# Shaping a minibinder against a PRC-barrel domain

Exposed β-strands pose a twofold chemical problem: a partner must replace the water around their backbone amides and carbonyls while fitting the mixture of nonpolar and charged side chains beside them. The target here, a PRC-barrel domain containing protein from Methanosarcina sp., presented such a site to a 94-residue minibinder.

Target sequence: MSKEFARNLFNKQVMATDGTEIGTLSNIVVEIKGGSIIDMLVAPNPNFDTSKYRKANNFILIPFDSVSAIKDYIIIDKMKARA

Starting binder: DELLEKIEKLLKANPKVPVKATLTKEEFKDENGNSIVILTLKMEFESEIEITEEIMDIMEELQKKVLDIISEAEPDLDTVIIDLKSDFFQVNSN

All structures and binding outcomes were computational estimates, and none was measured.

In the starting model, the binder's third strand and adjoining loops paired with the target backbone at Ile28, Val30 and Ile32. Its fourth strand and flanking residues paired with the target's N-terminal segment, while its second helix lay against target Lys3 and Phe5. Each round applied two script-chosen substitutions to the best design so far and was judged against it.

## The paired strands and adjacent helix

Round 1 combined Leu84Gln with Phe88Glu and produced a large predicted loss. In the binder's loop, Leu84 had nestled among target Ala6, Leu9, Phe10 and Leu25 through Ile28, while Phe88 had only grazed target Phe5. The variant could not be placed reliably, so neither substitution could be singled out, and the pair was dropped.

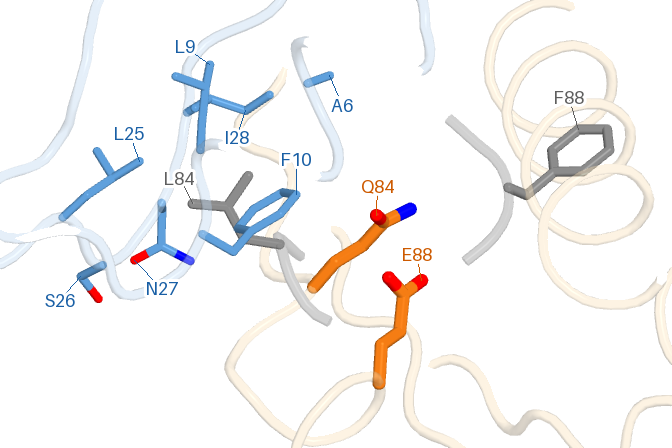
Leu84Gln and Phe88Glu are shown near target Leu9, Phe10 and Ile28, with old side chains gray, new ones orange and target residues blue. Each close-up shows one of several predicted models, with close polar atoms joined by dashes; the text goes by what most predictions agree on, which may be fewer bonds.

In round 2, Val91Met and Ser93Leu left predicted binding about unchanged and were not kept. Both positions, in and just beyond the fourth strand, retained their backbone pairing. Met91 reached target Ala6, Leu9 and Ile28, and Leu93 reached target Leu9, Phe64 and Ile70, while binder Met56 left target Phe5. The broader nonpolar coverage brought no net advantage.

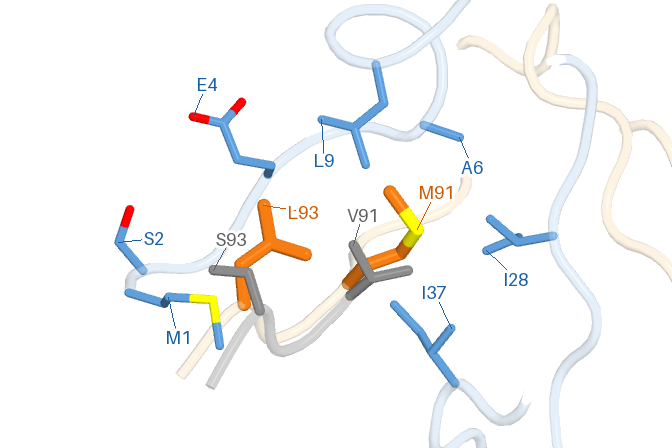
Val91Met and Ser93Leu are shown with target Glu4, Leu9 and Ile37.

Round 3 introduced Glu60Val and Lys85Tyr, and the modelled interaction got weaker. On the helix, valine could not replace the salt bridge from Glu60 to target Lys3. In the loop, Tyr85 still met target Phe10, but the backbone hydrogen bond to target Arg7 disappeared. Either polar loss may have mattered, and the starting design stayed.

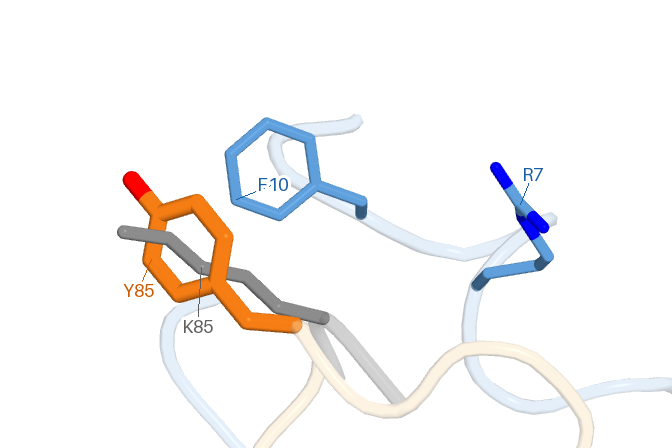
Lys85Tyr is shown beside target Arg7 and Phe10.

With Ile70Tyr and Asp83Gln in round 4, the modelled interface deteriorated sharply. The binder's helical Ile70 had only brushed target Ile32, as loop residue Asp83 had target Asn27. Such marginal contacts did not explain the result, and the rejected variant had no dependable bound arrangement to inspect.

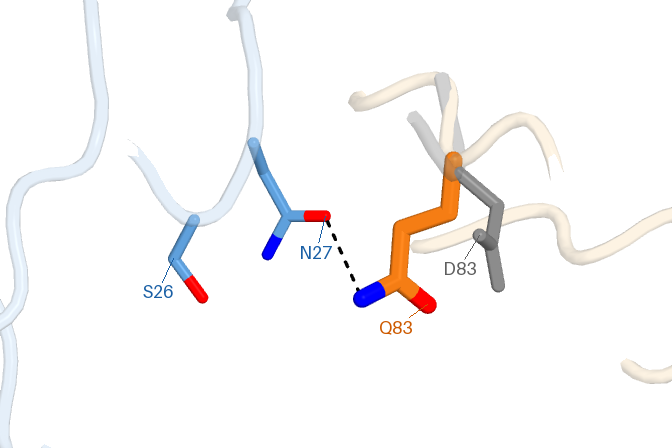
Asp83Gln is shown near target Ser26 and Asn27.

Asp87Ile and Val91Gln, in round 5, greatly reduced predicted binding and were discarded. Loop residue Asp87 had formed a salt bridge with target Arg7, and Val91 had rested against target Glu4 and Ile37. Removing a charge partner or putting an amide beside a nonpolar surface could have been costly, but the variant's placement was too uncertain to tell.

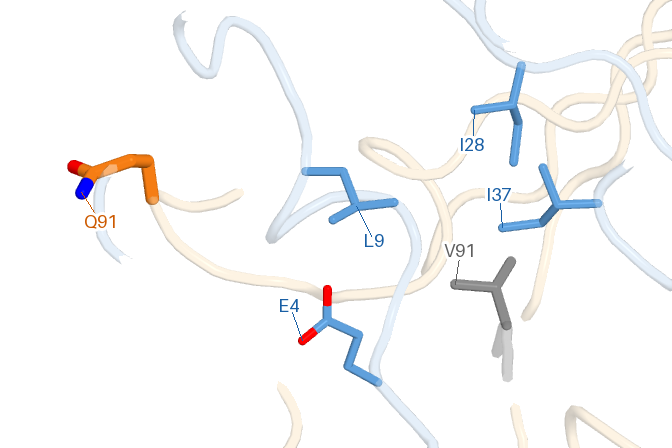
Val91Gln is overlaid on the earlier design's pose, beside target Glu4, Leu9, Ile28 and Ile37.

The round 6 variant, carrying Leu67Gln and Ile81Leu, was predicted to bind worse and was set aside. Gln67 hydrogen-bonded from the helix to the backbone of target Ile32, which leucine had scarcely reached. On the third strand, Leu81 kept target Asn27 and Leu41 and added Val29. Loss of the binder's Glu60 salt bridge, or leucine's lower strand preference, may have outweighed the new contacts.

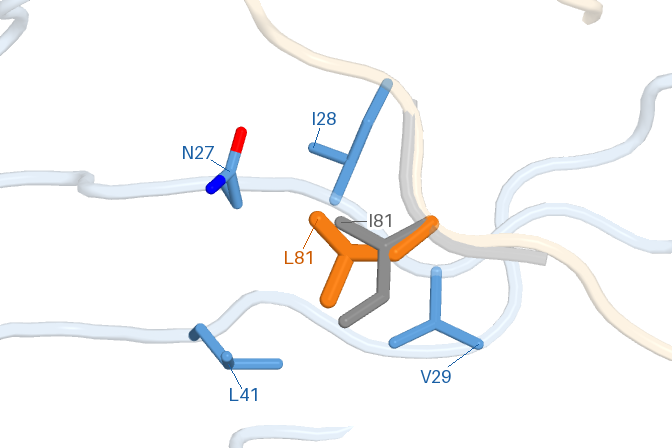
Ile81Leu is shown with target Asn27, Val29 and Leu41.

Round 7 paired Glu27Lys with Leu84Gln, giving a predicted gain and a new best design so far. Binder position 27, on the first strand, made no lasting target contact in either form. Gln84 gave up most of leucine's packing but retained target Phe10 and hydrogen-bonded to target Ser26. Nearby, binder Phe89 gained target Val30, binder Lys85 lost its contacts, and binder Asp87 exchanged its salt bridge to target Arg7 for a backbone hydrogen bond. Glutamine was thus acceptable here, suggesting that Phe88Glu had contributed to the loss in round 1.

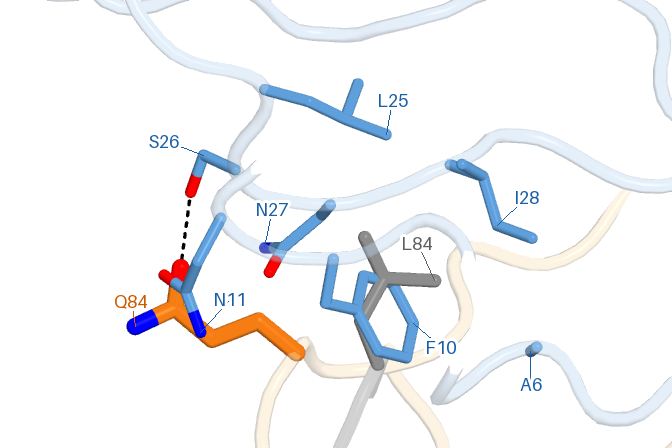
Leu84Gln is shown among target Phe10, Ser26 and Asn27.

## The helix face and interface loops

Round 8 brought Leu67Arg and Asp83Glu, and predicted binding fell steeply. Arg67 kept leucine's contact with target Ile32, hydrogen-bonded to its backbone and reached target Gly35, while binder position 83 stayed peripheral. However, the binder's Asp87, Gln90 and Val91 lost contacts with target Arg7, Glu4 and Ala6, respectively. That loosening may have accounted for the pair's rejection.

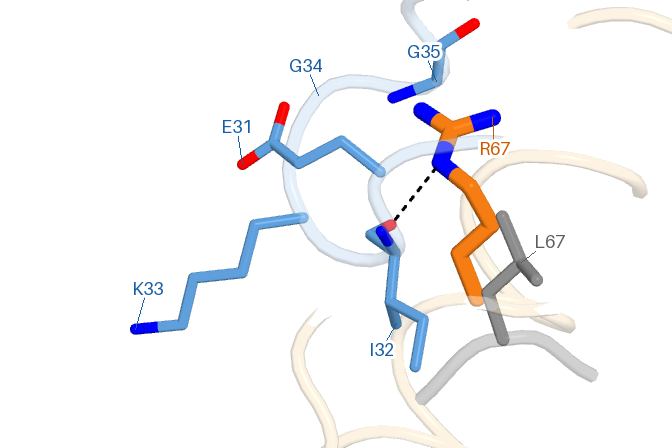
Leu67Arg is shown beside target residues Glu31 through Gly35.

Phe28Gln and Gln84Arg made little predicted difference in round 9 and were not adopted. Binder position 28, on the first strand, remained at the fringe of target Asn57. Arg84 preserved the contact with target Phe10 and hydrogen-bonded to target Asn11 instead of Ser26, suggesting that either long polar side chain could find a partner there.

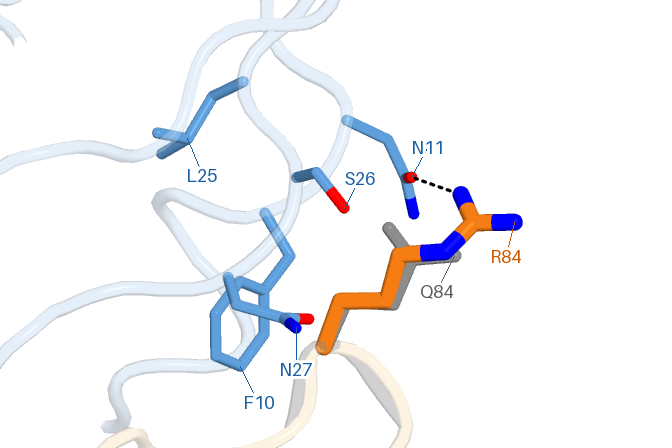
Gln84Arg is shown with target Phe10, Asn11 and Ser26.

Round 10 tested Phe89Met with Val91Ala, and the modelled interaction became much weaker. Phe89 had covered target Val30, and Val91 had met target Ala6 and Ile37, while both supplied backbone pairing. The smaller replacements may have left that pairing poorly supported, although no trustworthy complex emerged to confirm this. Neither was retained.

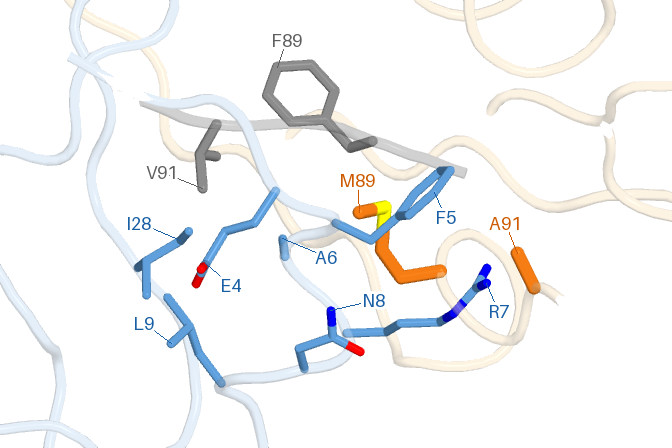
Phe89Met and Val91Ala are superimposed on the earlier design's pose, near target Glu4, Phe5 and Ala6.

In round 11, Glu60Trp and Asp78Lys improved predicted binding, and both were carried forward. Glu60 had by then lost steady contact with the target, whereas Trp60 lay against target Lys3, plausibly because a broad indole ring suits lysine's long cationic side chain. Loop residue Lys78 preserved the backbone pairing with target Ile32. Binder Asn92 lost its contact with target Lys3, and the effects of ring and charge reversal could not be separated.

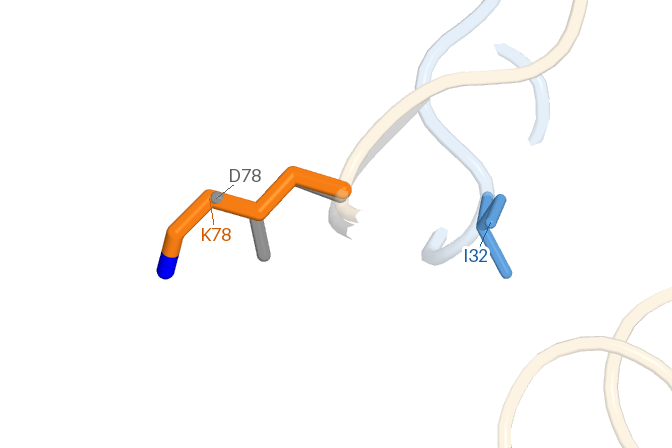
Asp78Lys is shown next to target Ile32.

## The first and fourth strands and their surroundings

Glu26Gly and Gln90Leu followed in round 12, and the modelled interface improved, making this the best design so far. Binder position 26 had no persistent target contact before or after. On the fourth strand, Leu90 dropped glutamine's contact with target Glu4 but kept Phe5, a suitable nonpolar partner. The binder's first strand also engaged: Phe28 met target Ala56 and Asn57, and Lys29 paired with the latter's backbone. This extension may have outweighed lost hydrogen bonds at binder Gln84 and the departure of binder Met56 from target Phe5.

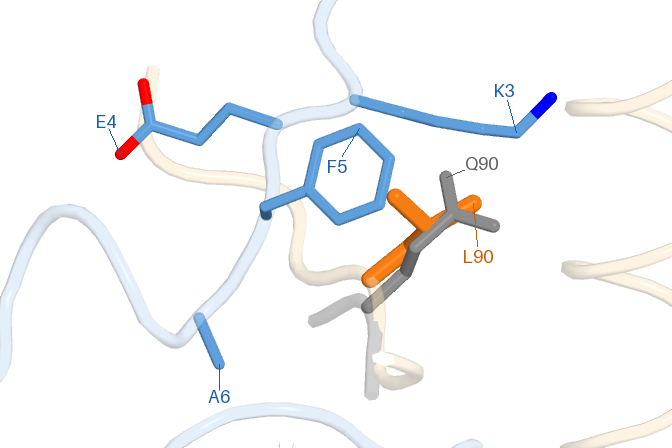
Gln90Leu is shown with target Glu4 and Phe5.

Round 13 joined Glu31Leu to Phe89Trp, with a large predicted loss that ruled out the pair. Binder Leu31 still met target Arg54 and Lys55 but lacked glutamate's hydrogen bond to the Lys55 backbone. Trp89 moved to target Lys3, Glu4 and Phe5, and binder Phe88 took over its pairing with target Ala6, suggesting a shifted strand register. Binder Lys29 also came away from target Asn57.

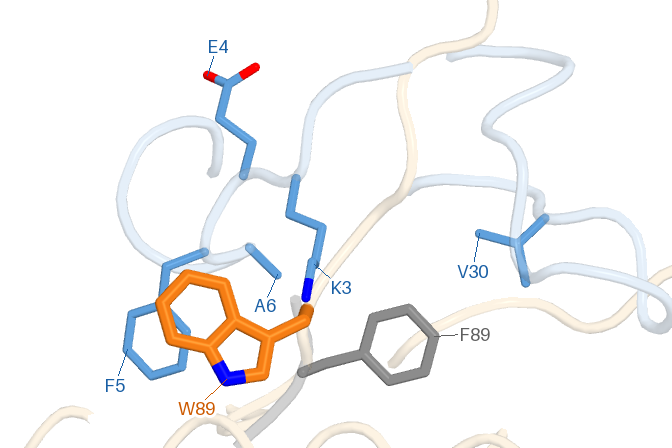
Phe89Trp is shown with target Lys3 through Ala6 and Val30.

After Glu31Met and Ile82Met in round 14, the design was predicted to bind far worse and was discarded. In the binder's loop, Met31 touched target Lys55 but lost the hydrogen bond and the contact with target Arg54. On the third strand, Met82 kept its backbone bonds and target Ile28 but no longer reached target Val30. Either the missing carboxylate or the loss of isoleucine's branched shape could have been responsible.

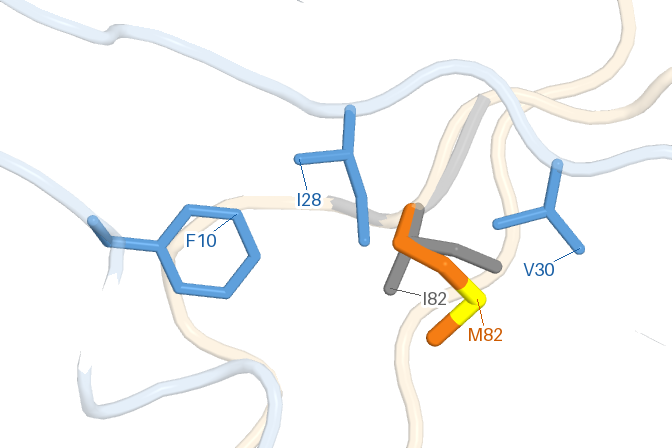
Ile82Met is shown beside target Phe10, Ile28 and Val30.

Round 15 made Asp57Trp and Thr79Tyr, and predicted binding was reduced. The binder's helical Asp57 had formed a salt bridge with target Lys3, which tryptophan merely skimmed. On the third strand, Tyr79 retained target Val29 but traded Val30 for target Glu31 and Ile38. The added aromatic surface apparently did not repay these losses, and neither substitution was kept.

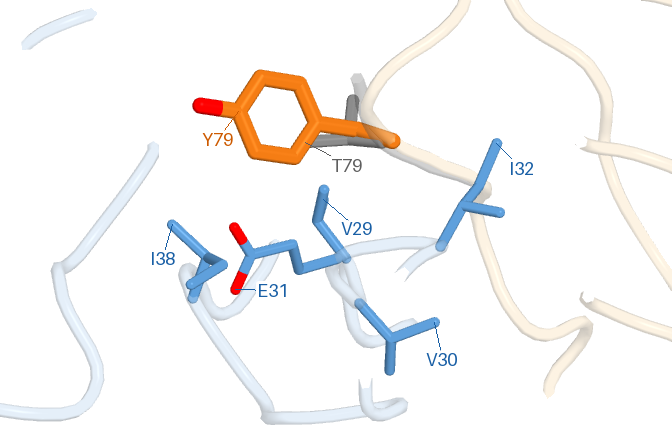
Thr79Tyr is shown with target Val29, Glu31 and Ile38.

## The binder's tail and the interface rim

With Val91Ile and Ser93Ala in round 16, the modelled interaction held about level, so the design stayed as it was. Ile91 preserved valine's contacts and added packing with target Glu4 and Leu9. Ala93 lost serine's hydrogen bond to target Glu4 but paired with the backbone of target Ser2. These conservative changes seemed to be tolerated.

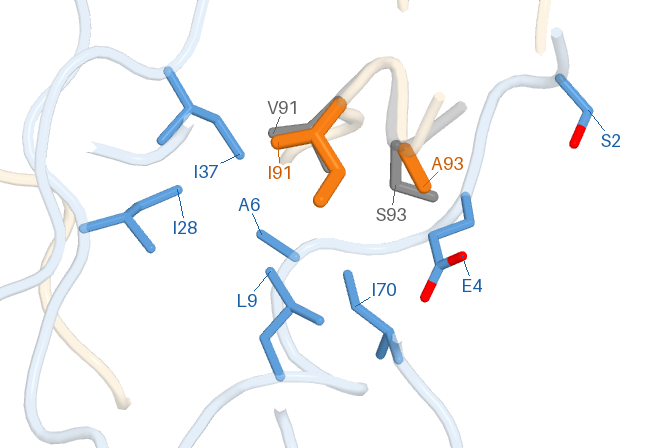
Val91Ile and Ser93Ala are shown near target Ser2, Glu4, Leu9 and Ile37.

Round 17 tried Glu53Tyr and Ser93Tyr, and predicted binding was essentially unchanged. Binder position 53, on the helix, engaged the target in neither form. Tyr93, which like serine bears a hydroxyl, kept a hydrogen bond to target Glu4 and extended to target Phe64 and Ile70. As in round 2, reaching this patch gave no evident benefit, and the pair was left behind.

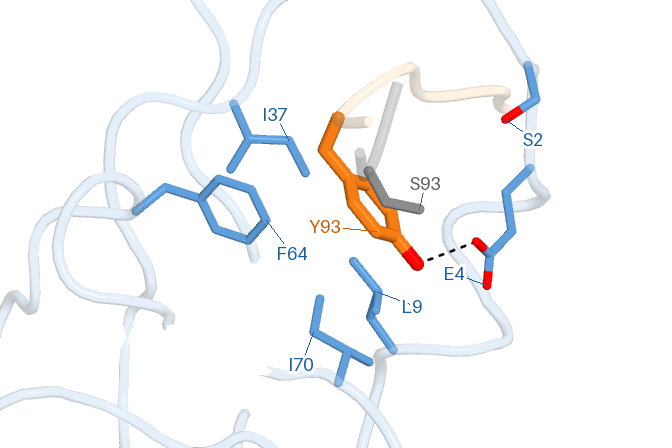
Ser93Tyr is shown with target Glu4, Phe64 and Ile70.

Asp30Arg and Ile51Ala gave a predicted loss in round 18 and were dropped. Binder position 30 stayed marginal to target Lys55, and loop residue Ala51 still touched target Phe5, though with a smaller side chain. Binder Glu31 lost its hold on target Arg54 and Lys55, perhaps because the neighbouring arginine was unfavourable near that basic loop.

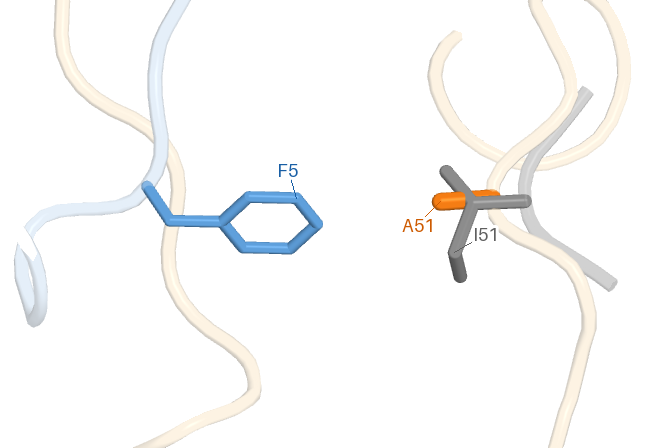
Ile51Ala is shown beside target Phe5.

In round 19, Trp60Asp and Leu67Asp made the modelled interface deteriorate greatly and were rejected. Asp60 replaced tryptophan's packing with a salt bridge to target Lys3, while Asp67 pressed against nonpolar target Ile32, which leucine had only brushed. Binder Glu31 and Phe45 lost target Lys55 and Phe5, respectively. The cost of desolvating aspartate, or its poor helix preference, may have exceeded the value of new polar contacts.

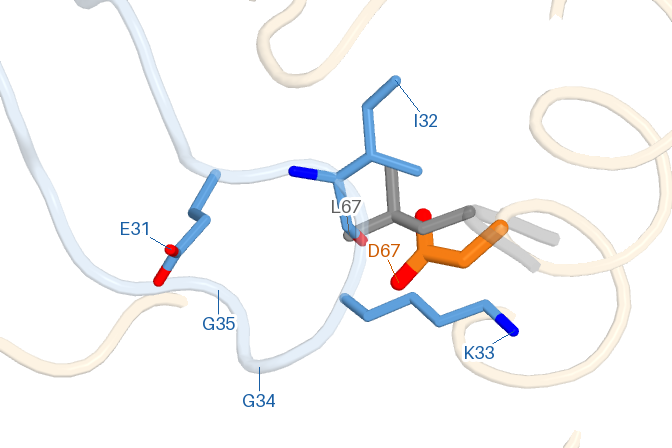
Leu67Asp is shown near target Glu31, Ile32 and Gly35.

## The assembled interface

The best design overall came from round 12 and carried Glu26Gly, Glu27Lys, Glu60Trp, Asp78Lys, Leu84Gln and Gln90Leu. It was predicted to bind far better than the starting design, with a confidently modelled interface.

Final binder: DELLEKIEKLLKANPKVPVKATLTKGKFKDENGNSIVILTLKMEFESEIEITEEIMDIMWELQKKVLDIISEAEPDLKTVIIDQKSDFFLVNSN

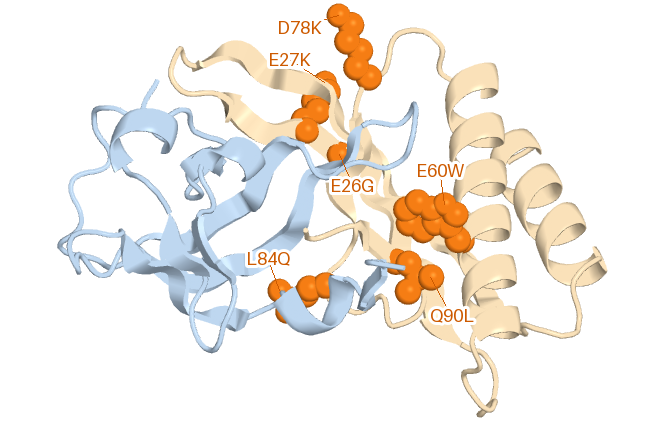
The whole final complex is shown with the target pale blue, the binder pale orange and side chains that differ from the start as orange spheres.

The predictions favored backbone pairing along two target segments: binder Lys78, Val80 and Ile82 with target Ile32, Val30 and Ile28, and binder Phe89 and Val91 with target Ala6 and Glu4. The preferred binder side chains were β-branched at 79, 81 and 82, phenylalanine at 89, and medium-sized and nonpolar at 91. Target Phe5 was surrounded by the binder's nonpolar Phe45, Ile51, Met59 and Leu90, while target Lys3 met an acid at binder position 57 and an aromatic ring at 60. Binder position 84 accepted a long polar residue, and binder Phe28, Lys29 and Glu31 held the target loop from Arg54 to Asn57.

Because substitutions came in pairs, these preferences remained inferences. On the binder, the predictions argued against polar or charged residues at 67, glutamate at 88, tryptophan or methionine at 89, alanine or glutamine at 91, and nonpolar replacements for Glu31. Larger residues at 93 offered no evident advantage, and added contacts alone did not ensure a predicted gain.